Engineer: The target is a GYD domain-containing protein from Nitrososphaerota: MALFGIFGSHTVEMCPLNNKTSAMTMVQMAEKTADAENNHSNYGINKIIGRYHSALEHKFIWVVDAESAHQLEKFLIDIGSAKFNSSKIVPLINFEEIVRKGAAELQK

The starting design is an 83-residue minibinder: SEEEEFYASVRRFVSEELIEELLASPEGTVDTRTFPVGEDVFLVVSAVHEEGEPTFFVMLIDAETDEAYYEEFTVEELRELVQ

Computed backbone of the complex, before any changes:
């Protein structure tokens, strides 16, 4: 298990506020995401920690505790996110951990 | 055919420039791009950065039927395809 950030974006043309197909897909996404959390998903997801969207920037950030980025890509495809968003799935570490690594480098 | 549409879509949307952008991500990431091919048809191009060289997973998805055609490519294979 590791912490991942999913950093996604869409064009103005594909934004759910401007595109009915994207809007319908986004509603379906909410249902499919709930199913993945409830059924101990085939995507290796332990917990979706937070899901944050900026309509003005046409971007979203999801923070997920999961097994791998590749399984999360499959998840994003299956819930429909990939139909209207491009995304980057990156491993994260918490702030205290990054500080300890930085302090260790200074002592070398 | 679906295969013909797949390769036509790859050549239409995937360039050496895009490949270079997707290759820039560090190990442990997945970087994806989604392109509208048709009203309900999408091309998803993913660079999966695991140990070693990344693998490209390219998928043509029909959103109406949820059917997909996909292939895996090495960097070299994808570059040859789009030249």
């Amino acid at each position: 298990m590791a912490l991942f950030g999913i950093f996604g974006s869409h064009t103005v043309e594909m934004c759910p506020l401007n595109n009915k197909t994207s809007a319908m897909t986004m509603v379906q996404m909410a249902e499919k995401t709930a199913d993945a959390e409830n059924n101990h998903s085939n995507y290796g997801i332990n917990k979706i920690i937070g899901r944050y969207h900026s309509a003005l920037e046409h971007k979203f950030i999801w923070v997920v505790d999961a097994e791998s980025a590749h399984q999360l890509e499959k998840f994003l495809i299956d819930i429909g996110s990939a139909k209207f968003n491009s995304s980057k799935i990156v491993p994260l570490i918490n702030f205290e951990e990054i500080v300890r690594k930085g302090a260790a480098e200074l002592q070398k | 055919s679906e295969e013909e549409e797949f390769y036509a879509s790859v050549r239409r949307f995937v360039s050496e420039e895009l490949i270079e952008e997707l290759l820039a991500s560090p190990e442990g990431t997945v970087d994806t791009r989604t392109f509208p091919v048709g009203e309900d048809v999408f091309l998803v191009v993913s660079a999966v950065h695991e140990e070693g060289e990344p693998t490209f997973f390219v998928m043509l998805i029909d959103a109406e039927t949820d059917e997909a055609y996909y292939e895996e490519f090495t960097v070299e294979e994808l570059r040859e395809l789009v030249q």

Where do they meet?

Analyst: The binder's first strand pairs with the target strand running from Ser86 to Pro91, while its next strands face helical target residues including His70, Glu73, Ile77 and Lys83. All structures and binding effects here are computed, not measured.

Engineer: What do the binder loop mutations S25G and A63V do?

Analyst: They are predicted to impair binding. Ser25 originally hydrogen-bonds to target Lys88, and Ala63 rests against target Lys83. Glycine removes a hydroxyl and valine adds bulk, but the mutant has no reliable placement to show which matters.

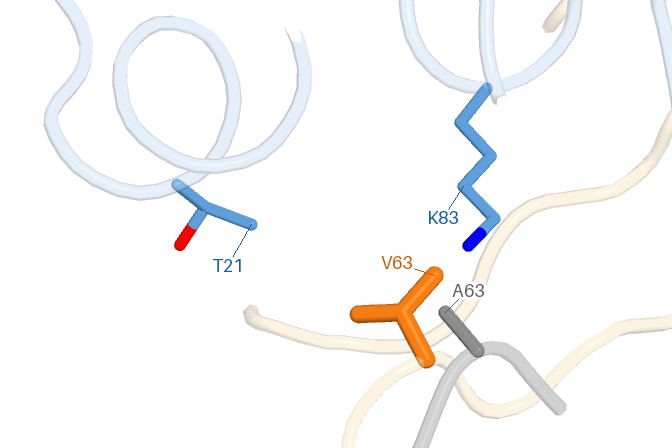
A63V near target Thr21 and Lys83, with the old side chain gray, the new one orange and target residues blue. Dashes in these pictures mark polar contacts in a single prediction; some don't hold up in repeat predictions, and the text doesn't count them.

Engineer: And G28L with T29S, on the first strand?

Analyst: Predicted affinity is much lower. Gly28 skims target Phe4, Ala69, Ile89 and Pro91, while Thr29 leans on target Val90. Leucine may not fit, and serine lacks threonine's methyl, though the new pose is uncertain.

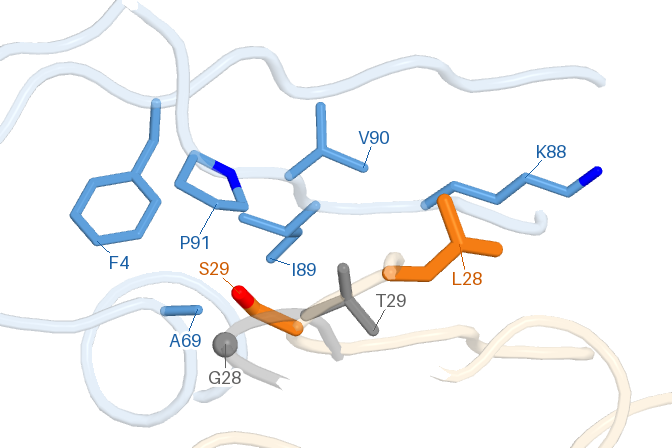
G28L and T29S near target Phe4, Ala69, Val90 and Pro91.

Engineer: D31S and R33Y, further along?

Analyst: The pair underperforms in silico. Asp31 lies against target Lys88, and Arg33 only grazes target Ser86. Both charges disappear, but without a dependable pose the cause is unclear.

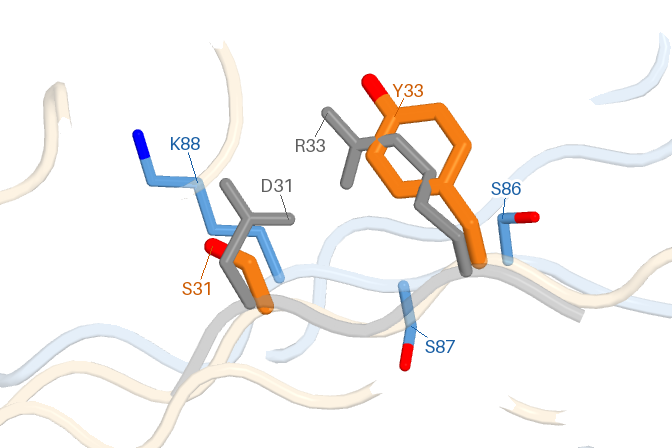
D31S and R33Y beside target Ser86, Ser87 and Lys88.

Engineer: What about D31V alone?

Analyst: It is predicted to be tolerated, with no clear gain, so the working design is unchanged. Valine still meets target Lys88, suggesting the negative charge is dispensable. Binder Thr34 loses its packing against target Ala82.

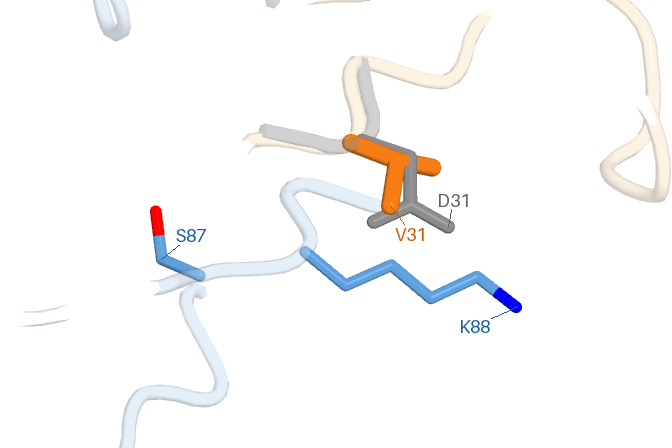
D31V beside target Ser87 and Lys88.

Engineer: T29Q with A63I?

Analyst: That is predicted to be very damaging. Larger side chains replace those touching target Val90 and Lys83. Crowding is plausible, but the modelled complex is too uncertain to say.

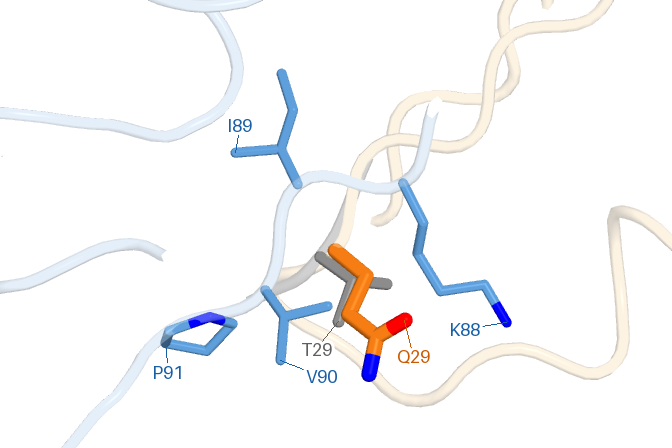
T29Q near target Lys88, Ile89, Val90 and Pro91.

Engineer: S46N on the second strand, with E50D in the following loop?

Analyst: They are predicted to weaken binding sharply. Ser46 hydrogen-bonds to target Glu73, while Glu50 just reaches target His70. Asparagine may spoil that bond's geometry and aspartate has less reach, but no trustworthy pose emerges.

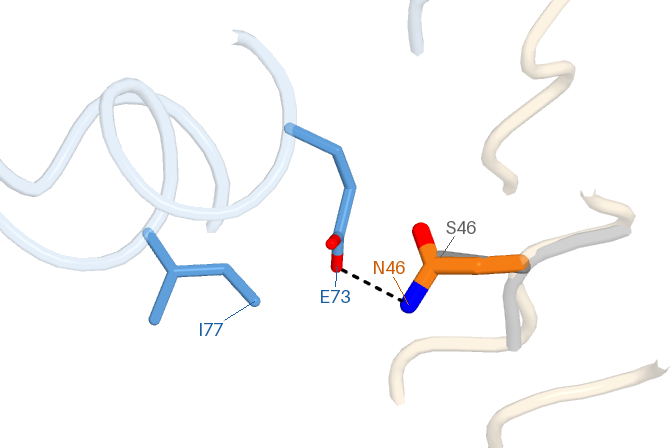
S46N near target Glu73 and Ile77.

Engineer: V30L and D40E?

Analyst: Predicted affinity is lower. Like valine, binder Leu30 contacts target Ala69, Glu73 and Ile89 and keeps its backbone bond to Ile89. Loop position 40 still only brushes target Thr21. These contacts don't explain the decline.

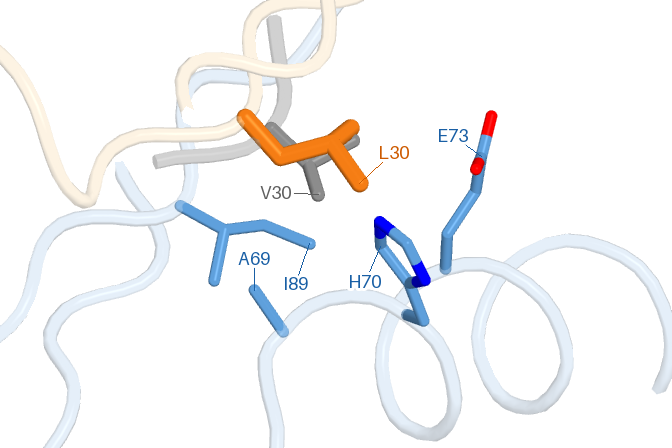
V30L among target Ala69, His70, Glu73 and Ile89.

Engineer: D31E with V48T?

Analyst: This design underperforms badly in silico. Position 31, against target Lys88, stays acidic but lengthens, while second-strand Val48, against target His70, becomes more polar. Losing nonpolar contact might hurt, though the mutant's placement is unresolved.

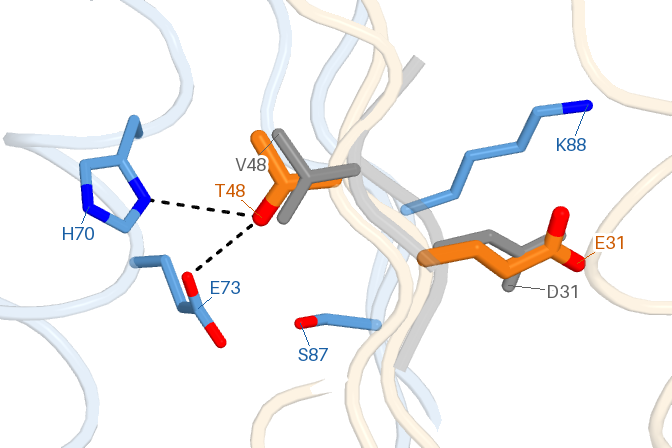
D31E and V48T near target His70, Glu73, Ser87 and Lys88.

Engineer: And two arginines, V30R and E50R?

Analyst: They are predicted to impair binding severely. A long, charged side chain may not suit Val30's place among target Ala69, Glu73 and Ile89, and the charge beside target His70 reverses. No convincing pose separates these effects.

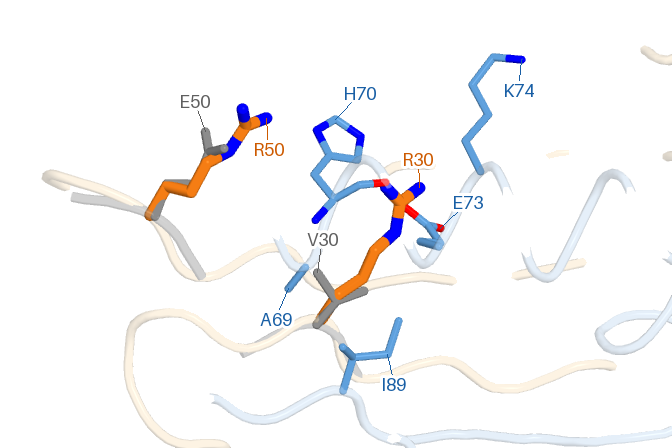
V30R and E50R, laid onto the earlier design's pose, near target Ala69, His70, Glu73, Lys74 and Ile89.

Engineer: D31V again, with F42V on the second strand?

Analyst: The combination is predicted to strengthen binding greatly and becomes the working design. The valines retain the contacts with target Lys88 and Lys83, respectively. Binder Ser46 gains packing against target Glu73, while Thr32 and Thr34 lose some packing and Ser25 loses its hydrogen bond. Since D31V alone is neutral, F42V probably drives the gain, at least alongside Val31. Its smaller side chain may let the surfaces settle together.

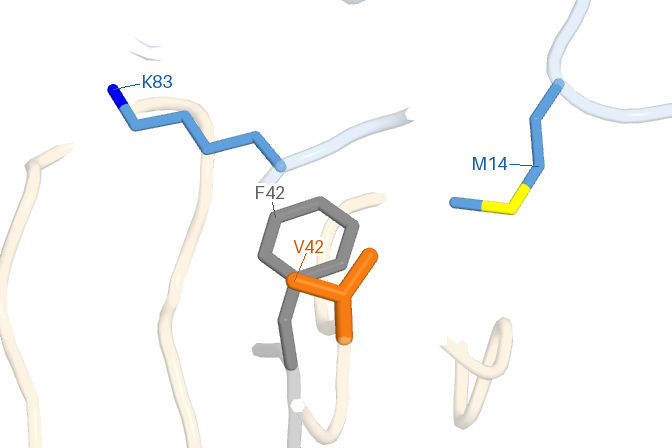
F42V near target Met14 and Lys83.

Engineer: V44L, on that same strand?

Analyst: Predicted affinity is about the same, so valine stays. Leucine trades target Ala82 for Ile77, and binder Val42 reaches target Met14. However, binder Thr32 loses its side-chain bonds to target Ser87, and Ser46 its new packing. The changes may cancel.

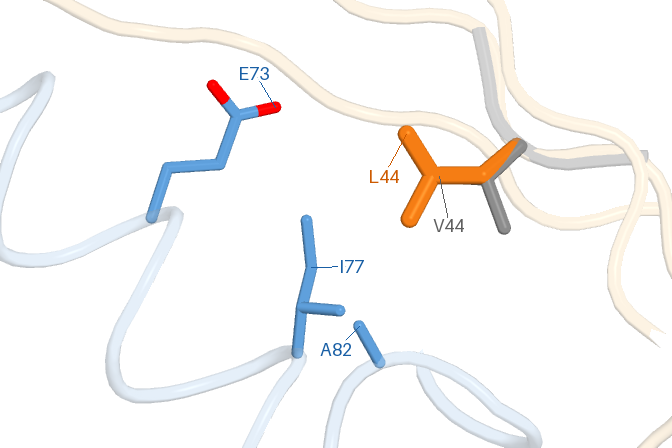
V44L near target Glu73, Ile77 and Ala82.

Engineer: V48I?

Analyst: It is predicted to be advantageous and joins the working design. Isoleucine still meets target His70, and its extra carbon may improve the fit. Binder Glu50 now touches and hydrogen-bonds to His70, while Phe57 switches from His70 to target Ile77. Binder Thr32 gives up its side-chain bonds to target Ser87.

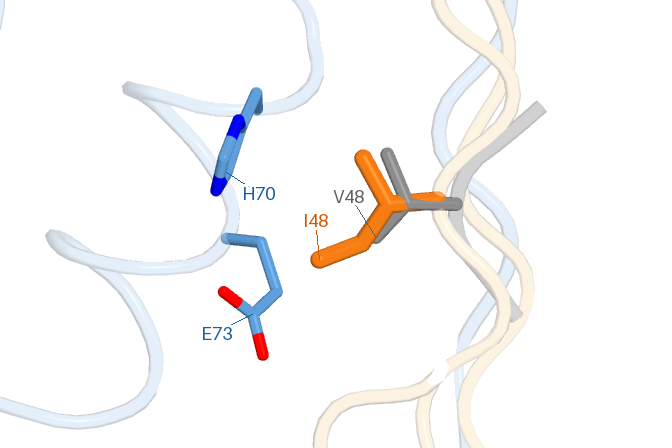
V48I beside target His70 and Glu73.

Engineer: T29A with E64K?

Analyst: Together they are predicted to weaken binding. Alanine still touches target Val90, and loop position 64 stays marginal to target Thr21. Binder Ser46 loses packing against target Glu73. Alanine's smaller surface could contribute, but so could the charge reversal.

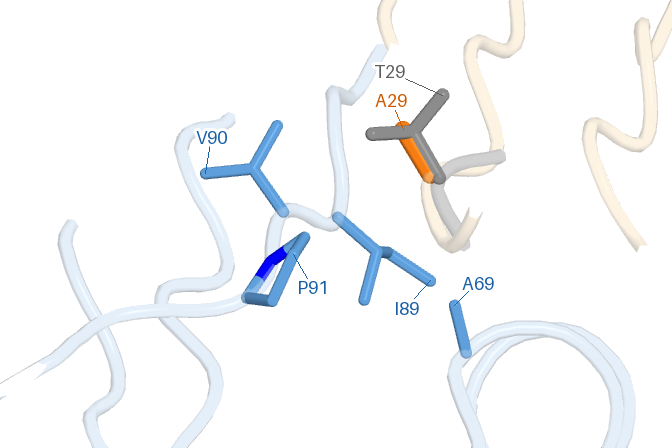
T29A near target Ala69, Ile89, Val90 and Pro91.

Engineer: P36R on the first strand, with I48Y?

Analyst: This design outperforms in silico, and both mutations carry forward. Arginine keeps proline's contact with target Met14 and adds a salt bridge to target Glu13. Tyrosine's broad ring spans target His70 and now Glu73. Binder Thr32 gains a hydrogen bond to Glu73, while Ser46 loses packing there. Either mutation could supply the benefit.

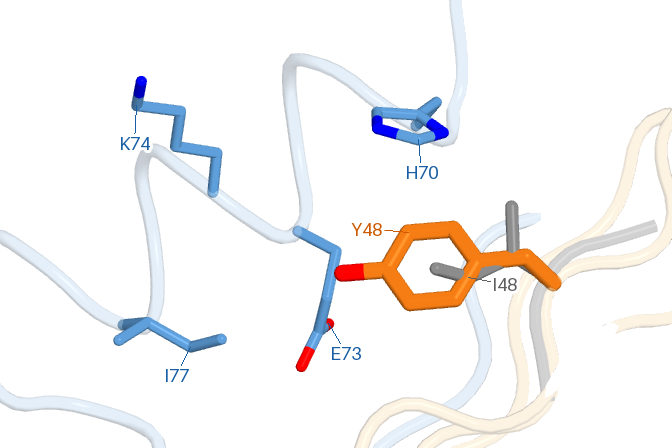
I48Y near target His70, Glu73, Lys74 and Ile77.

Engineer: T32I, within the paired strand?

Analyst: It is predicted to be tolerated, without benefit, and is not kept. The backbone bond to target Ser87 survives, while packing against target Leu76 replaces the hydrogen bond to Glu73. That may offset binder Tyr48 losing target Glu73 and Glu50 losing target His70.

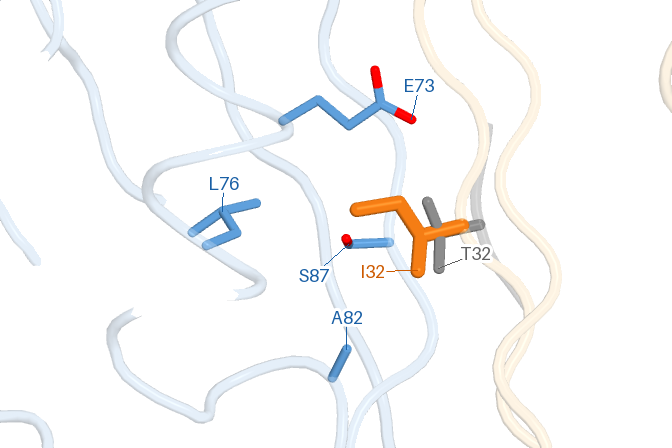
T32I among target Glu73, Leu76, Ala82 and Ser87.

Engineer: E50Q?

Analyst: Predicted affinity hardly changes, and glutamate stays. Neutral glutamine makes no lasting contact with the target, so glutamate's hydrogen bond and packing with target His70 apparently contribute little.

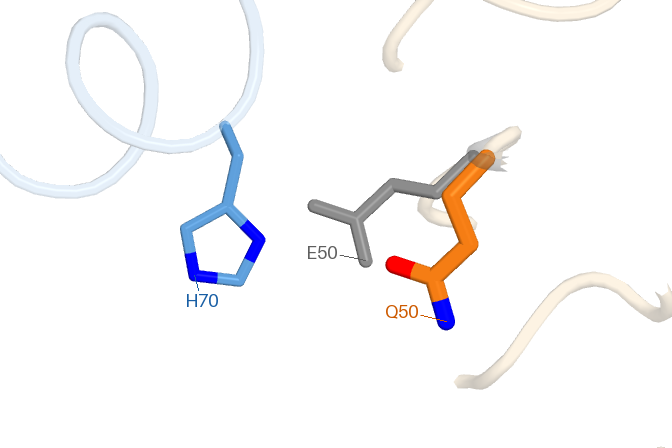
E50Q near target His70.

Engineer: V30I with Y48V?

Analyst: They are predicted to be strongly damaging. Ile30 preserves valine's contacts, but Val48 keeps only target His70, losing Glu73. Binder Thr32 also loses Glu73 and Ala63 loses target Lys83, although Thr29 gains target Lys88. Shrinking position 48 plausibly hurts, given the V48I result, but V30I may share responsibility.

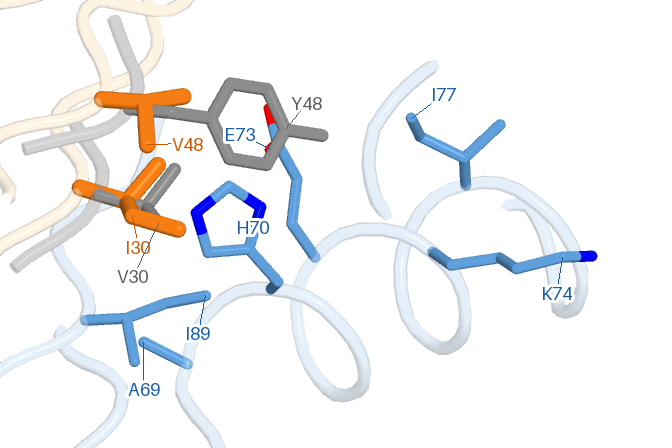
V30I and Y48V near target Ala69, His70, Glu73, Ile77 and Ile89.

Engineer: G28K, with I61F on the third strand?

Analyst: Predicted affinity is far lower. Both positions go from glancing contact to packing, lysine against target Pro91 and phenylalanine against target Lys83. Yet Lys83 loses its contact with binder Ala63 and its salt bridge to binder Asp66. The added bulk may displace more useful interactions.

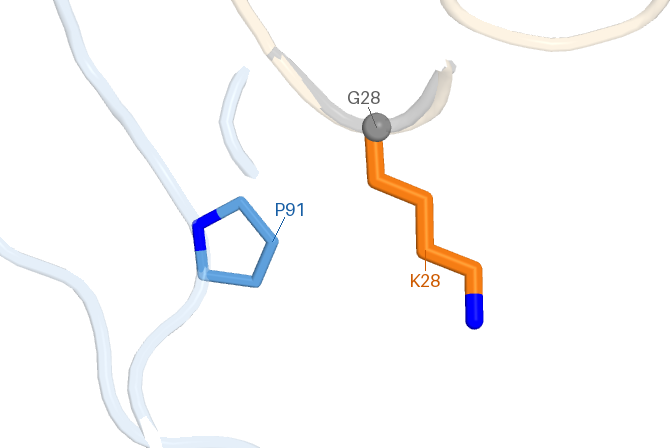
G28K beside target Pro91.

Engineer: Which design is best overall?

Analyst: The one carrying D31V, P36R, F42V and V48Y. It is predicted to improve binding greatly over the start, with a confidently modelled interface.

Its sequence is: SEEEEFYASVRRFVSEELIEELLASPEGTVVTRTFRVGEDVVLVVSAYHEEGEPTFFVMLIDAETDEAYYEEFTVEELRELVQ

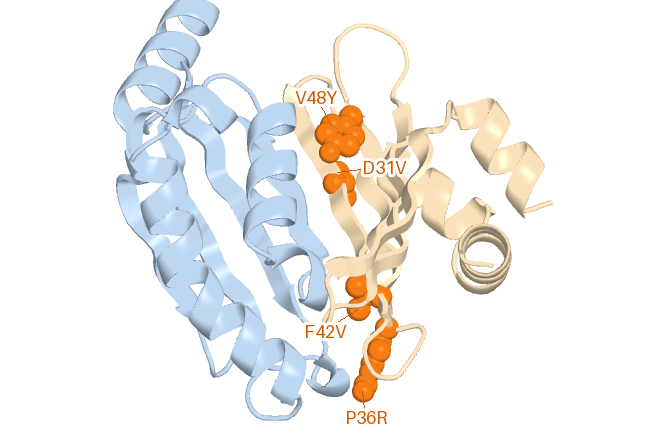
The final complex, with the target pale blue, the binder pale orange and side chains that differ from the start as orange spheres.

Engineer: What does this target want from a binder?

Analyst: The predictions favor a paired strand, with binder Val30, Thr32 and Thr34 making backbone bonds to target Ile89, Ser87 and Ser86. Along it, they favor threonine at 29, compact valine at 30 and, possibly, arginine at 36 for target Glu13.

Against the target's helices, they favor a large, mostly nonpolar side chain at binder position 48 over His70, a small hydroxyl at 46 for Glu73, and nonpolar Phe57 and Met59 over Ile77. Around target Lys83, the preferred arrangement is small Val42 and Ala63 with acidic Asp66.

Binder positions 31, 32, 44 and 50 tolerate some change. Designs that enlarge 28, 30, 61 or 63, or replace Thr29 or Ser46, fare worse, so these changes are best avoided, although each warning rests on paired mutations.